# Minibinder variants against prokaryotic ubiquitin-like protein Pup

The target was prokaryotic ubiquitin-like protein Pup from Streptomycetaceae.

Target sequence: MKDTGPKNLGKRSLDSACEDFEDDWEHGLSETKKQIQTLEEGVDAILKNYEKTEVEIQKSLNSSTGGR

Starting binder sequence: SSEAWALLKELRADIKEFKRDHAEGVREGKGYIRELKRLGGRPSPESRAILRDLIRHVKNLRASAVRRLARLAEKRAELKALVAAQ

Computed backbone of the complex, before any changes:
Amino acid sequence: MKDTGPKNLGKRSLDSACEDFEDDWEHGLSETKKQIQTLEEGVDAILKNYEKTEVEIQKSLNSSTGGR
Amino acid sequence: SSEAWALLKELRADIKEFKRDHAEGVREGKGYIRELKRLGGRPSPESRAILRDLIRHVKNLRASAVRRLARLAEKRAELKALVAAQ
Repeated sequence: MKDTGPKNLGKRSLDSACEDFEDDWEHGLSETKKQIQTLEEGVDAILKNYEKTEVEIQKSLNSSTGGR
Repeated sequence: SSEAWALLKELRADIKEFKRDHAEGVREGKGYIRELKRLGGRPSPESRAILRDLIRHVKNLRASAVRRLARLAEKRAELKALVAAQ
């Protein structure tokens, strides 16, 4: 049903408010994804560094003890 | 309609609350990373425990975000249907 009085003006206002929400929604999704990716990349970097460090420690021990 | 306006208001409040909660969770995750750097970035029982907590925190944060965004997406779809019916 189409209205041309105050209800029709309210429909335009609602459509505009929904468009603003859609912009906030898109931005919120994008920001959320980036923030989680940043944390996940930080975790991955730490894990790789720990793995390297443990390998280097083991190599040093093996060199010192003749591979035991 | 008043239904659409009410749902829009609810949805805007819900996404605002989600963004605040998520940002707090991200700050907490960054706090764990700072603590690991403070400890010199070397493996140790202490640093491994903090790293374990960080990994769990990030997994929980991601799972929570997926759940809450899926629920918000359902409300968003309902709103779009209400607006289309106007």

All structures and binding outcomes reported here were predicted by computation, not measured.

## 1. p.Leu54Glu/p.Leu61Val

For p.Leu54Glu/p.Leu61Val, binding was expected to be on par with that of the starting design, which remained the best design so far. In binder helix 2, Glu54 lay against target Val43 as leucine had, suggesting that this contact did not require a fully hydrophobic side chain. Position 61 stayed peripheral, grazing target Ile36 instead of Leu39.

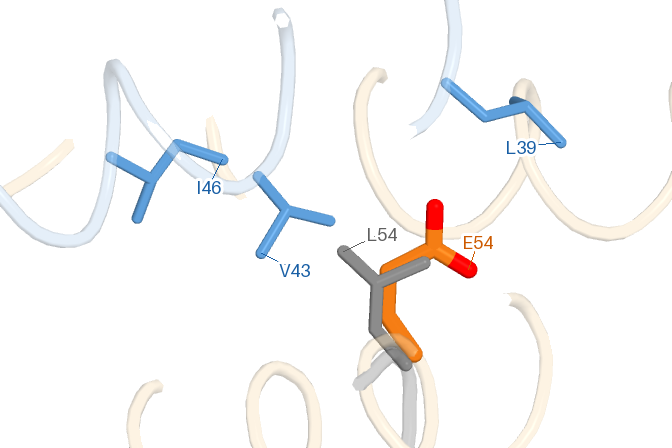
p.Leu54Glu is shown with the old side chain in gray, the new one in orange, and target Leu39, Val43 and Ile46 in blue. In every panel, a dashed line is a polar contact in that particular model; the text counts only contacts that most of the models share.

## 2. p.Ser1Asp/p.Leu11Ile/p.Arg48Lys

The mutations p.Ser1Asp/p.Leu11Ile/p.Arg48Lys seemed to leave predicted affinity where it was, and were not kept. Binder residue 1 still only brushed target Leu14, and Ile11 in helix 1 preserved the hydrophobic contact with target Phe21. Lys48, positively charged like arginine, maintained the salt bridge to target Glu54 and also leaned on target Tyr50.

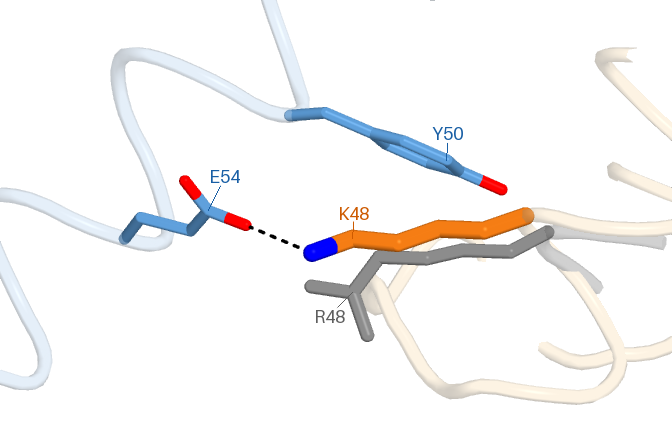
p.Arg48Lys is shown with target Tyr50 and Glu54.

## 3. p.Trp5Val/p.Val26Lys/p.Ala65Met

Predicted affinity for p.Trp5Val/p.Val26Lys/p.Ala65Met declined sharply from the best design so far, and the variant was dropped. It could not be placed reliably on the target. Originally, binder Trp5 covered target Ser13, Leu14 and Ala17, Val26 met target Gln35 and Leu39, and Ala65 skimmed target Thr32 and Ile36. Lost aromatic surface, charge beside a hydrophobic residue or crowding could each have contributed.

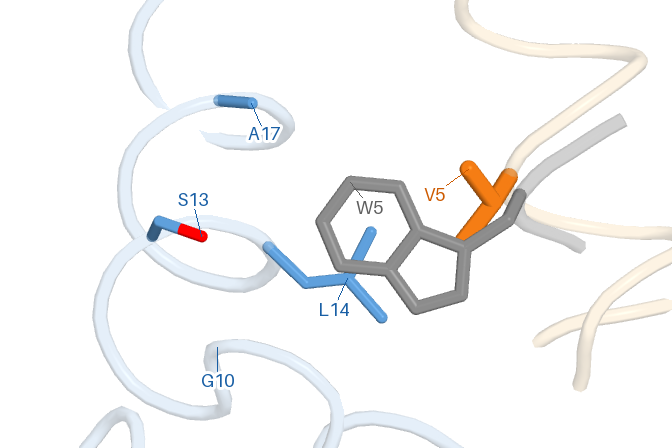
p.Trp5Val is shown with target Gly10, Ser13, Leu14 and Ala17.

## 4. p.Trp5Tyr/p.Lys30Arg/p.Leu69Phe

For p.Trp5Tyr/p.Lys30Arg/p.Leu69Phe, binding was expected to be weaker, so the best design so far stood. Binder Tyr5 hydrogen-bonded to target Ser13 and the backbone of Gly10 and Leu14, but lost tryptophan's contact with Ala17. Residue 30 remained marginal, while Phe69 added target Thr32 to Trp25 and Leu29. The new hydrogen bonds may not have compensated for the smaller ring, although no mutation was isolated.

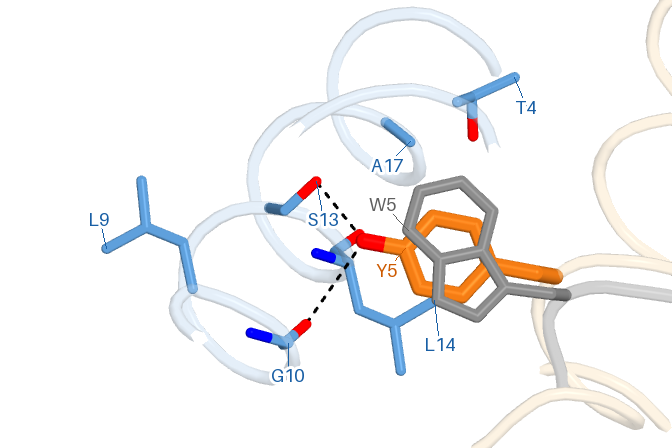
p.Trp5Tyr is shown with target residues including Gly10, Ser13, Leu14 and Ala17.

## 5. p.Leu11Ile/p.Arg42Leu/p.Arg76Trp

The combination p.Leu11Ile/p.Arg42Leu/p.Arg76Trp appeared to leave computed affinity far lower, and was discarded. No dependable complex emerged. Binder Arg76 had rested on target Phe21 and Trp25 and formed a salt bridge with Glu22, which tryptophan cannot do. Since Ile11 was tolerated in variant 2 and loop residue Arg42 hardly reached target Tyr50, position 76 was the likeliest cause.

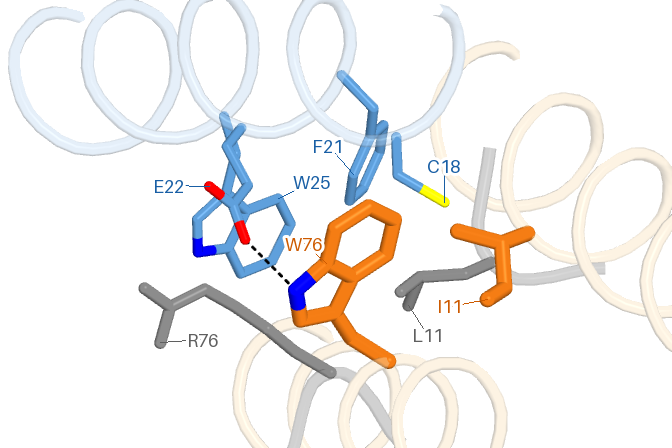
p.Arg76Trp/p.Leu11Ile is shown with target Cys18, Phe21, Glu22 and Trp25.

## 6. p.Leu8Met/p.Ser47Ile/p.Val58Asn

Predicted affinity for p.Leu8Met/p.Ser47Ile/p.Val58Asn fell steeply, and the mutations were not retained. The binding geometry was uncertain. Previously, binder Leu8 contacted target Ala17 and Phe21, Ser47 hydrogen-bonded to target Tyr50, and Val58 sat against target Leu39. Removing the hydroxyl and placing a polar amide beside leucine were both plausible costs.

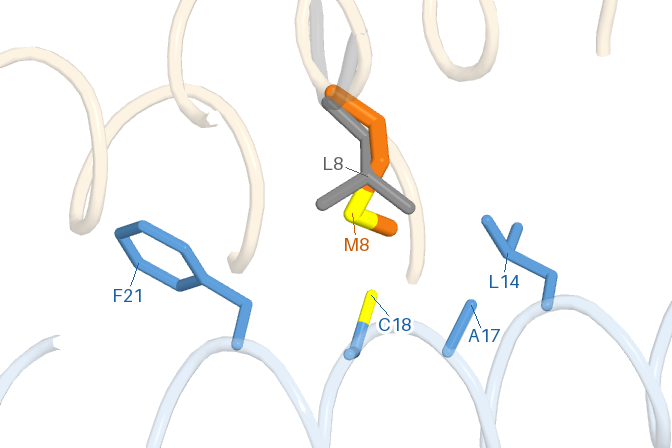
p.Leu8Met is shown overlaid on the earlier design's pose, with target Leu14, Ala17, Cys18 and Phe21.

## 7. p.Arg42Glu/p.Leu54Ala

For p.Arg42Glu/p.Leu54Ala, binding was expected to match the best design so far, which stayed unchanged. Despite its reversed charge, binder residue 42 still just grazed target Tyr50. Ala54 gave up most of leucine's contact with target Val43, but binder Ile33 now reached target Gly42 and Val43, possibly making up the difference.

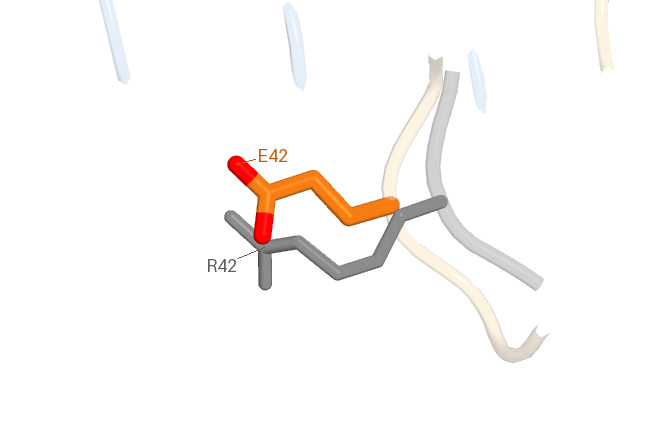
p.Arg42Glu is shown with no target residue near enough to draw.

## 8. p.Leu36Tyr/p.Ser47Met/p.Leu51Met

The mutations p.Leu36Tyr/p.Ser47Met/p.Leu51Met seemed to lower predicted affinity and were set aside. Binder Tyr36 stayed on target Ile46 and added a hydrogen bond to Asn49, while Met51 added target Leu47 to Ile46 and Tyr50. Met47 lost serine's hydrogen bond to target Tyr50, although binder Arg48 formed one. Binder Arg12, Gly41 and Ile55 also lost their interactions with target Asp24, Asn49 and Val43, respectively, so the losses apparently outweighed the gains.

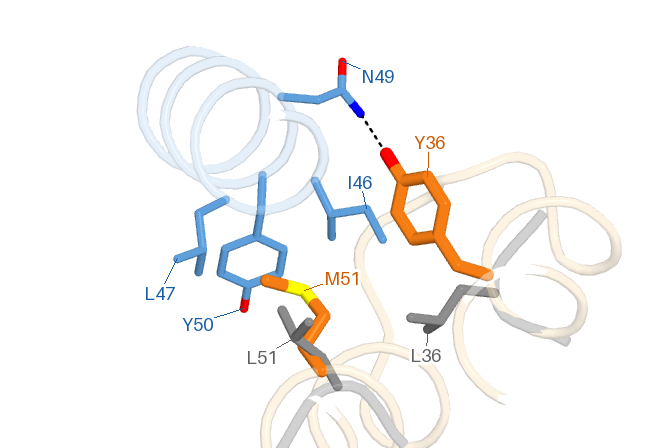
p.Leu51Met/p.Leu36Tyr is shown with target Ile46, Leu47, Asn49 and Tyr50.

## 9. p.Leu54Ile/p.Arg76Ile/p.Leu79Ala

Computed affinity for p.Leu54Ile/p.Arg76Ile/p.Leu79Ala showed a large decline, and the variant was dropped. Its contacts could not be assigned with confidence. Binder Leu54 and Leu79 had contacted target Val43 and Cys18, respectively. As in variant 5, replacing Arg76 removed the charge that paired with target Glu22, suggesting a shared cause without proving it.

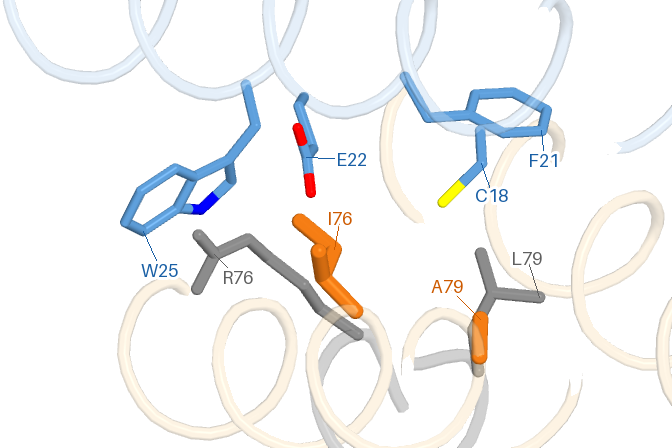
p.Arg76Ile/p.Leu79Ala is shown with target Cys18, Phe21, Glu22 and Trp25.

## 10. p.Ser44Thr/p.Leu54Ala/p.His57Phe

For p.Ser44Thr/p.Leu54Ala/p.His57Phe, binding was expected to be stronger, and this became the best design so far. Neither binder loop position 44 nor helix 2 position 57 contacted the target consistently, before or after, and Ala54 retained only a glancing contact with target Val43. Binder Ile33 gained target Gly42 and Val43, as in the neutral variant 7, and binder Val58 gained target Glu40. These contacts did not clearly explain the improvement.

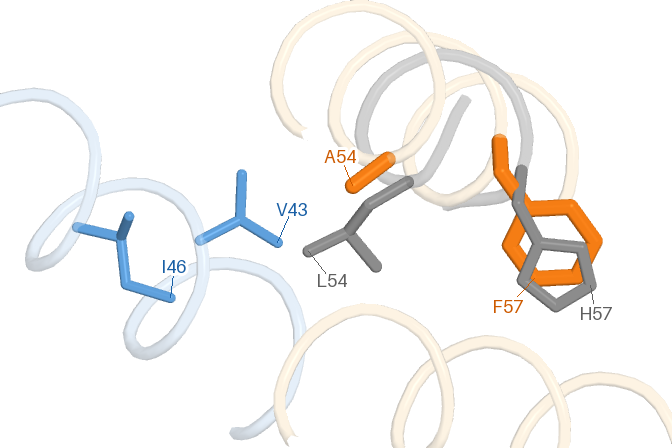
p.Leu54Ala/p.His57Phe is shown with target Val43 and Ile46.

## 11. p.Ile15Phe/p.Leu69Met

Predicted affinity for p.Ile15Phe/p.Leu69Met improved on the best design so far, and both mutations were carried forward. In binder helix 1, Ile15 had contacted target Phe21 and Trp25; Phe15 also reached Asp24 and Gly28. Glycine has no side chain, which plausibly left room for the ring beside the target's aromatics. Met69 in helix 2 kept target Leu29 and exchanged Trp25 for Thr32, while binder Arg76 lost target Phe21. Neither mutation could be credited alone.

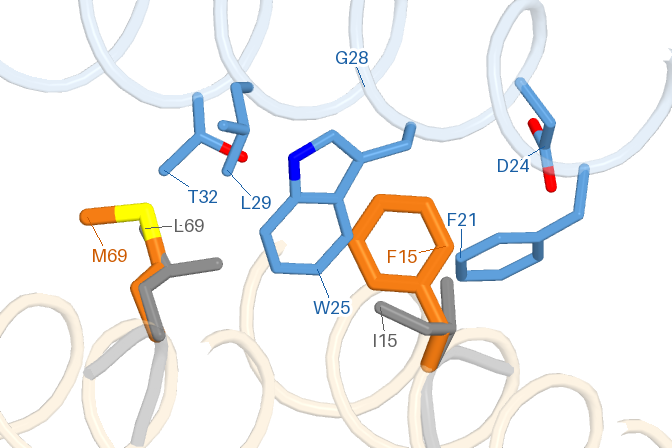
p.Ile15Phe/p.Leu69Met is shown with target Phe21, Asp24, Trp25, Gly28, Leu29 and Thr32.

## 12. p.Ala4Leu/p.Arg42Ala

The pair p.Ala4Leu/p.Arg42Ala appeared to leave modelled affinity about level with the new best design so far, and was not adopted. Binder Leu4 met target Leu14 just as alanine had, and Ala42 lost a faint contact with target Tyr50. Binder Arg76 and Lys80 gained target Phe21 and Glu22, respectively, perhaps offset by binder Leu79 leaving target Cys18.

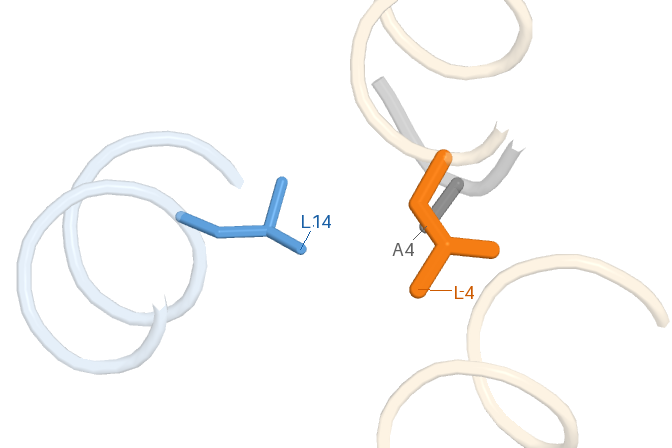
p.Ala4Leu is shown with target Leu14.

## 13. p.His22Phe/p.Gly41Leu/p.Leu72Ile

Predicted affinity for p.His22Phe/p.Gly41Leu/p.Leu72Ile showed no real departure from the best design so far, which was retained. Binder Phe22 stayed against target Thr32 and Ile36, replacing histidine's hydrogen bond to Gln35 with packing. Loop residue 41 traded a backbone hydrogen bond to target Asn49 for contact with Ile46, and residue 72 remained on target Trp25. The polar losses and nonpolar gains may have balanced.

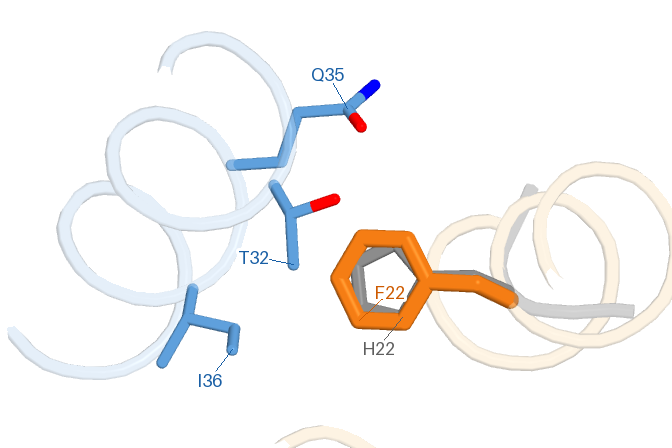
p.His22Phe is shown with target Thr32, Gln35 and Ile36.

## 14. p.Lys30Asn/p.Arg42Pro

For p.Lys30Asn/p.Arg42Pro, binding was expected to be about the same, and neither mutation was kept. Binder residue 30 still skimmed target Leu39, and residue 42 brushed target Thr53 instead of Tyr50. The backbone hydrogen bond from binder position 41 to target Asn49 disappeared again, suggesting that it was dispensable.

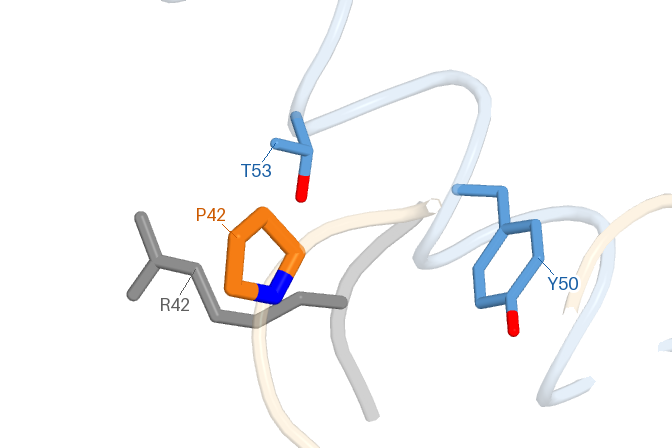
p.Arg42Pro is shown with target Tyr50 and Thr53.

## 15. p.Ala4Val/p.Ala65Leu

The mutations p.Ala4Val/p.Ala65Leu seemed to leave computed affinity where it was, and were not carried forward. Binder Val4 kept target Leu14, while Leu65 settled against target Lys33 and Ile36 where alanine had scarcely reached the surface. Binder Phe15 and Phe18 gained target Leu29, but binder Val26 and Ile33 lost target Leu39, and binder His22 lost its hydrogen bond. The added bulk apparently just redistributed contacts.

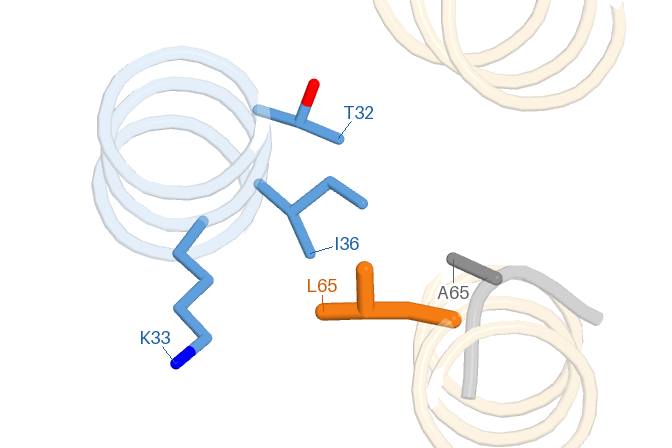
p.Ala65Leu is shown with target Thr32, Lys33 and Ile36.

## 16. p.Phe18Leu/p.Val58Tyr/p.Ala73Leu

Predicted affinity for p.Phe18Leu/p.Val58Tyr/p.Ala73Leu declined, and the variant was discarded. Binder Leu18 lost phenylalanine's contact with target Thr32, Tyr58 added target Val43 to Leu39 and Glu40, and residue 73 stayed on target Trp25. Binder Val26 and Ile33 both parted from target Leu39. A gap at position 18 or crowding at 58 could have been responsible.

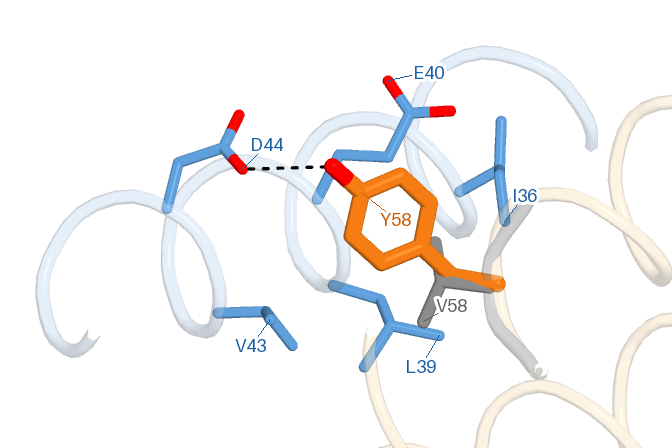
p.Val58Tyr is shown with target Ile36, Leu39, Glu40, Val43 and Asp44.

## 17. p.Leu79Ala/p.Val83Met

For p.Leu79Ala/p.Val83Met, binding was expected to be on par with the best design so far, which stood. Near the end of binder helix 2, Ala79 lost target Cys18, while the longer Met83 kept target Leu14 and extended to Asp15 and Cys18. Although methionine may have compensated, the tolerance of Ala79 further implicated position 76 in variant 9.

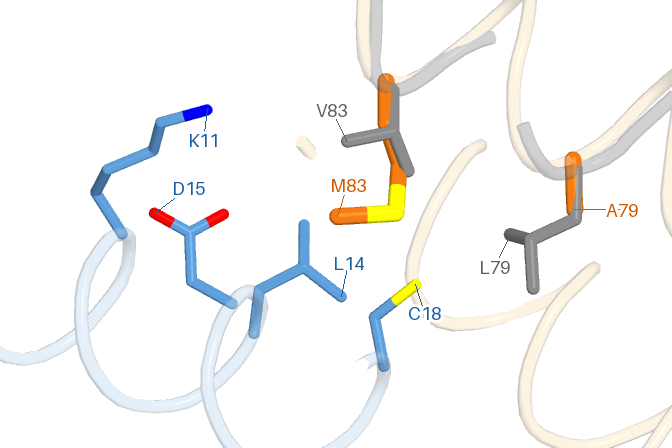
p.Val83Met/p.Leu79Ala is shown with target Lys11, Leu14, Asp15 and Cys18.

## 18. p.Ile33Met/p.Arg42Met

The pair p.Ile33Met/p.Arg42Met appeared to leave predicted affinity essentially unchanged and was not adopted. Met33 in binder helix 1 held target Gly42 and Val43 but lost Leu39. Met42 rested on target Thr53, whereas arginine had grazed Tyr50. These modest hydrophobic exchanges seemed to matter little.

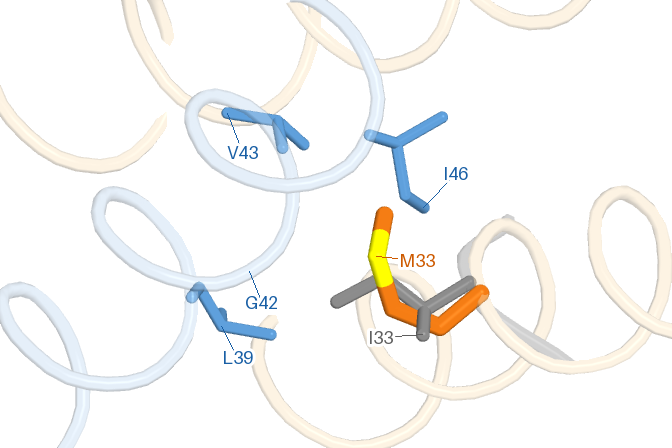
p.Ile33Met is shown with target Leu39, Gly42, Val43 and Ile46.

## 19. p.Leu11Pro/p.Ala54Ile

Modelled affinity for p.Leu11Pro/p.Ala54Ile declined from the best design so far, and the variant was dropped. Binder Pro11 still contacted target Phe21, and Ile54, like alanine, only grazed target Val43. Farther away, binder His22 rearranged and lost target Ile36, and binder Ile33 lost target Leu39. Proline lacks the backbone amide hydrogen that helices rely on and may have distorted helix 1, though its effect was not isolated.

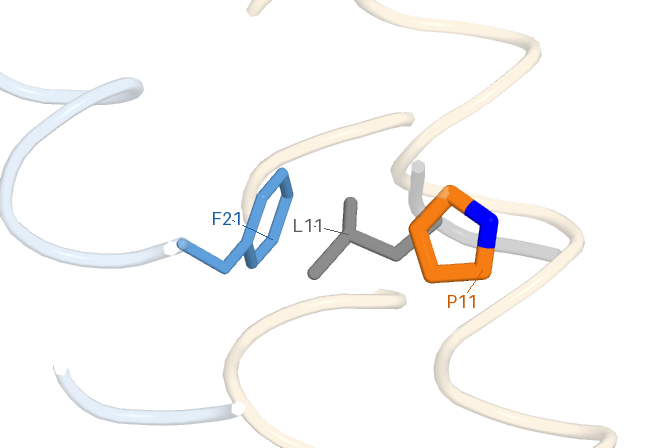
p.Leu11Pro is shown with target Phe21.

## Final design and target preferences

Variant 11 was the best overall, carrying p.Ile15Phe/p.Ser44Thr/p.Leu54Ala/p.His57Phe/p.Leu69Met. Its predicted binding was far better than the starting design's, and its interface was modelled with confidence.

Final binder sequence: SSEAWALLKELRADFKEFKRDHAEGVREGKGYIRELKRLGGRPTPESRAILRDAIRFVKNLRASAVRRMARLAEKRAELKALVAAQ

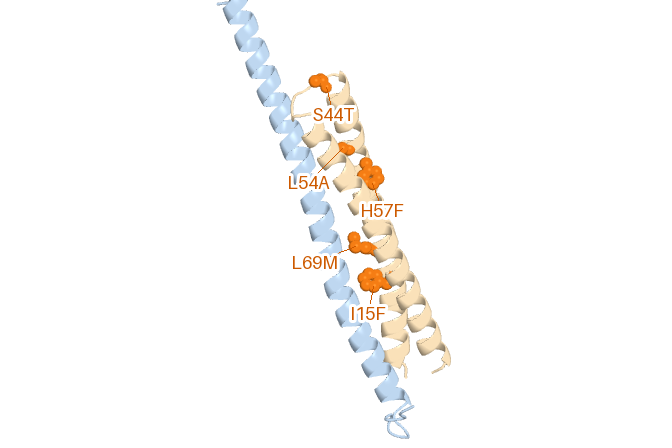
The final complex is shown with the target in pale blue, the binder in pale orange and the side chains that differ from the start as orange spheres.

The predictions favored a long hydrophobic face along the helical target. Binder Trp5, Leu8 and Leu11 covered the stretch from target Ser13 to Phe21. Aromatic Phe15 and flexible Met69, favored as a pair, continued this face with Phe18 as far as target Thr32. Aliphatic binder residues at 26, 33, 36, 51, 55 and 58 lined target Leu39, Val43, Ile46 and Leu47.

Polar contacts complemented this face. Binder Lys19, Arg48, Arg62 and Arg76 paired with target Asp24, Glu54, Glu40 and Glu22, respectively, with lysine also accepted at 48, and binder Ser47 hydrogen-bonded to target Tyr50. Binder Thr44, Ala54 and Phe57 were favored together for unclear reasons, while positions 4 and 42 accepted varied side chains.

The predictions argued against replacing binder Arg76 or Ser47 with hydrophobic residues, shrinking Trp5 or Phe18, placing a polar or bulky residue at 58, and introducing proline into helix 1. Each caution was inferred from variants with several mutations. Larger side chains often added contacts without improving predicted binding, so the results favored adding bulk only where the target left room.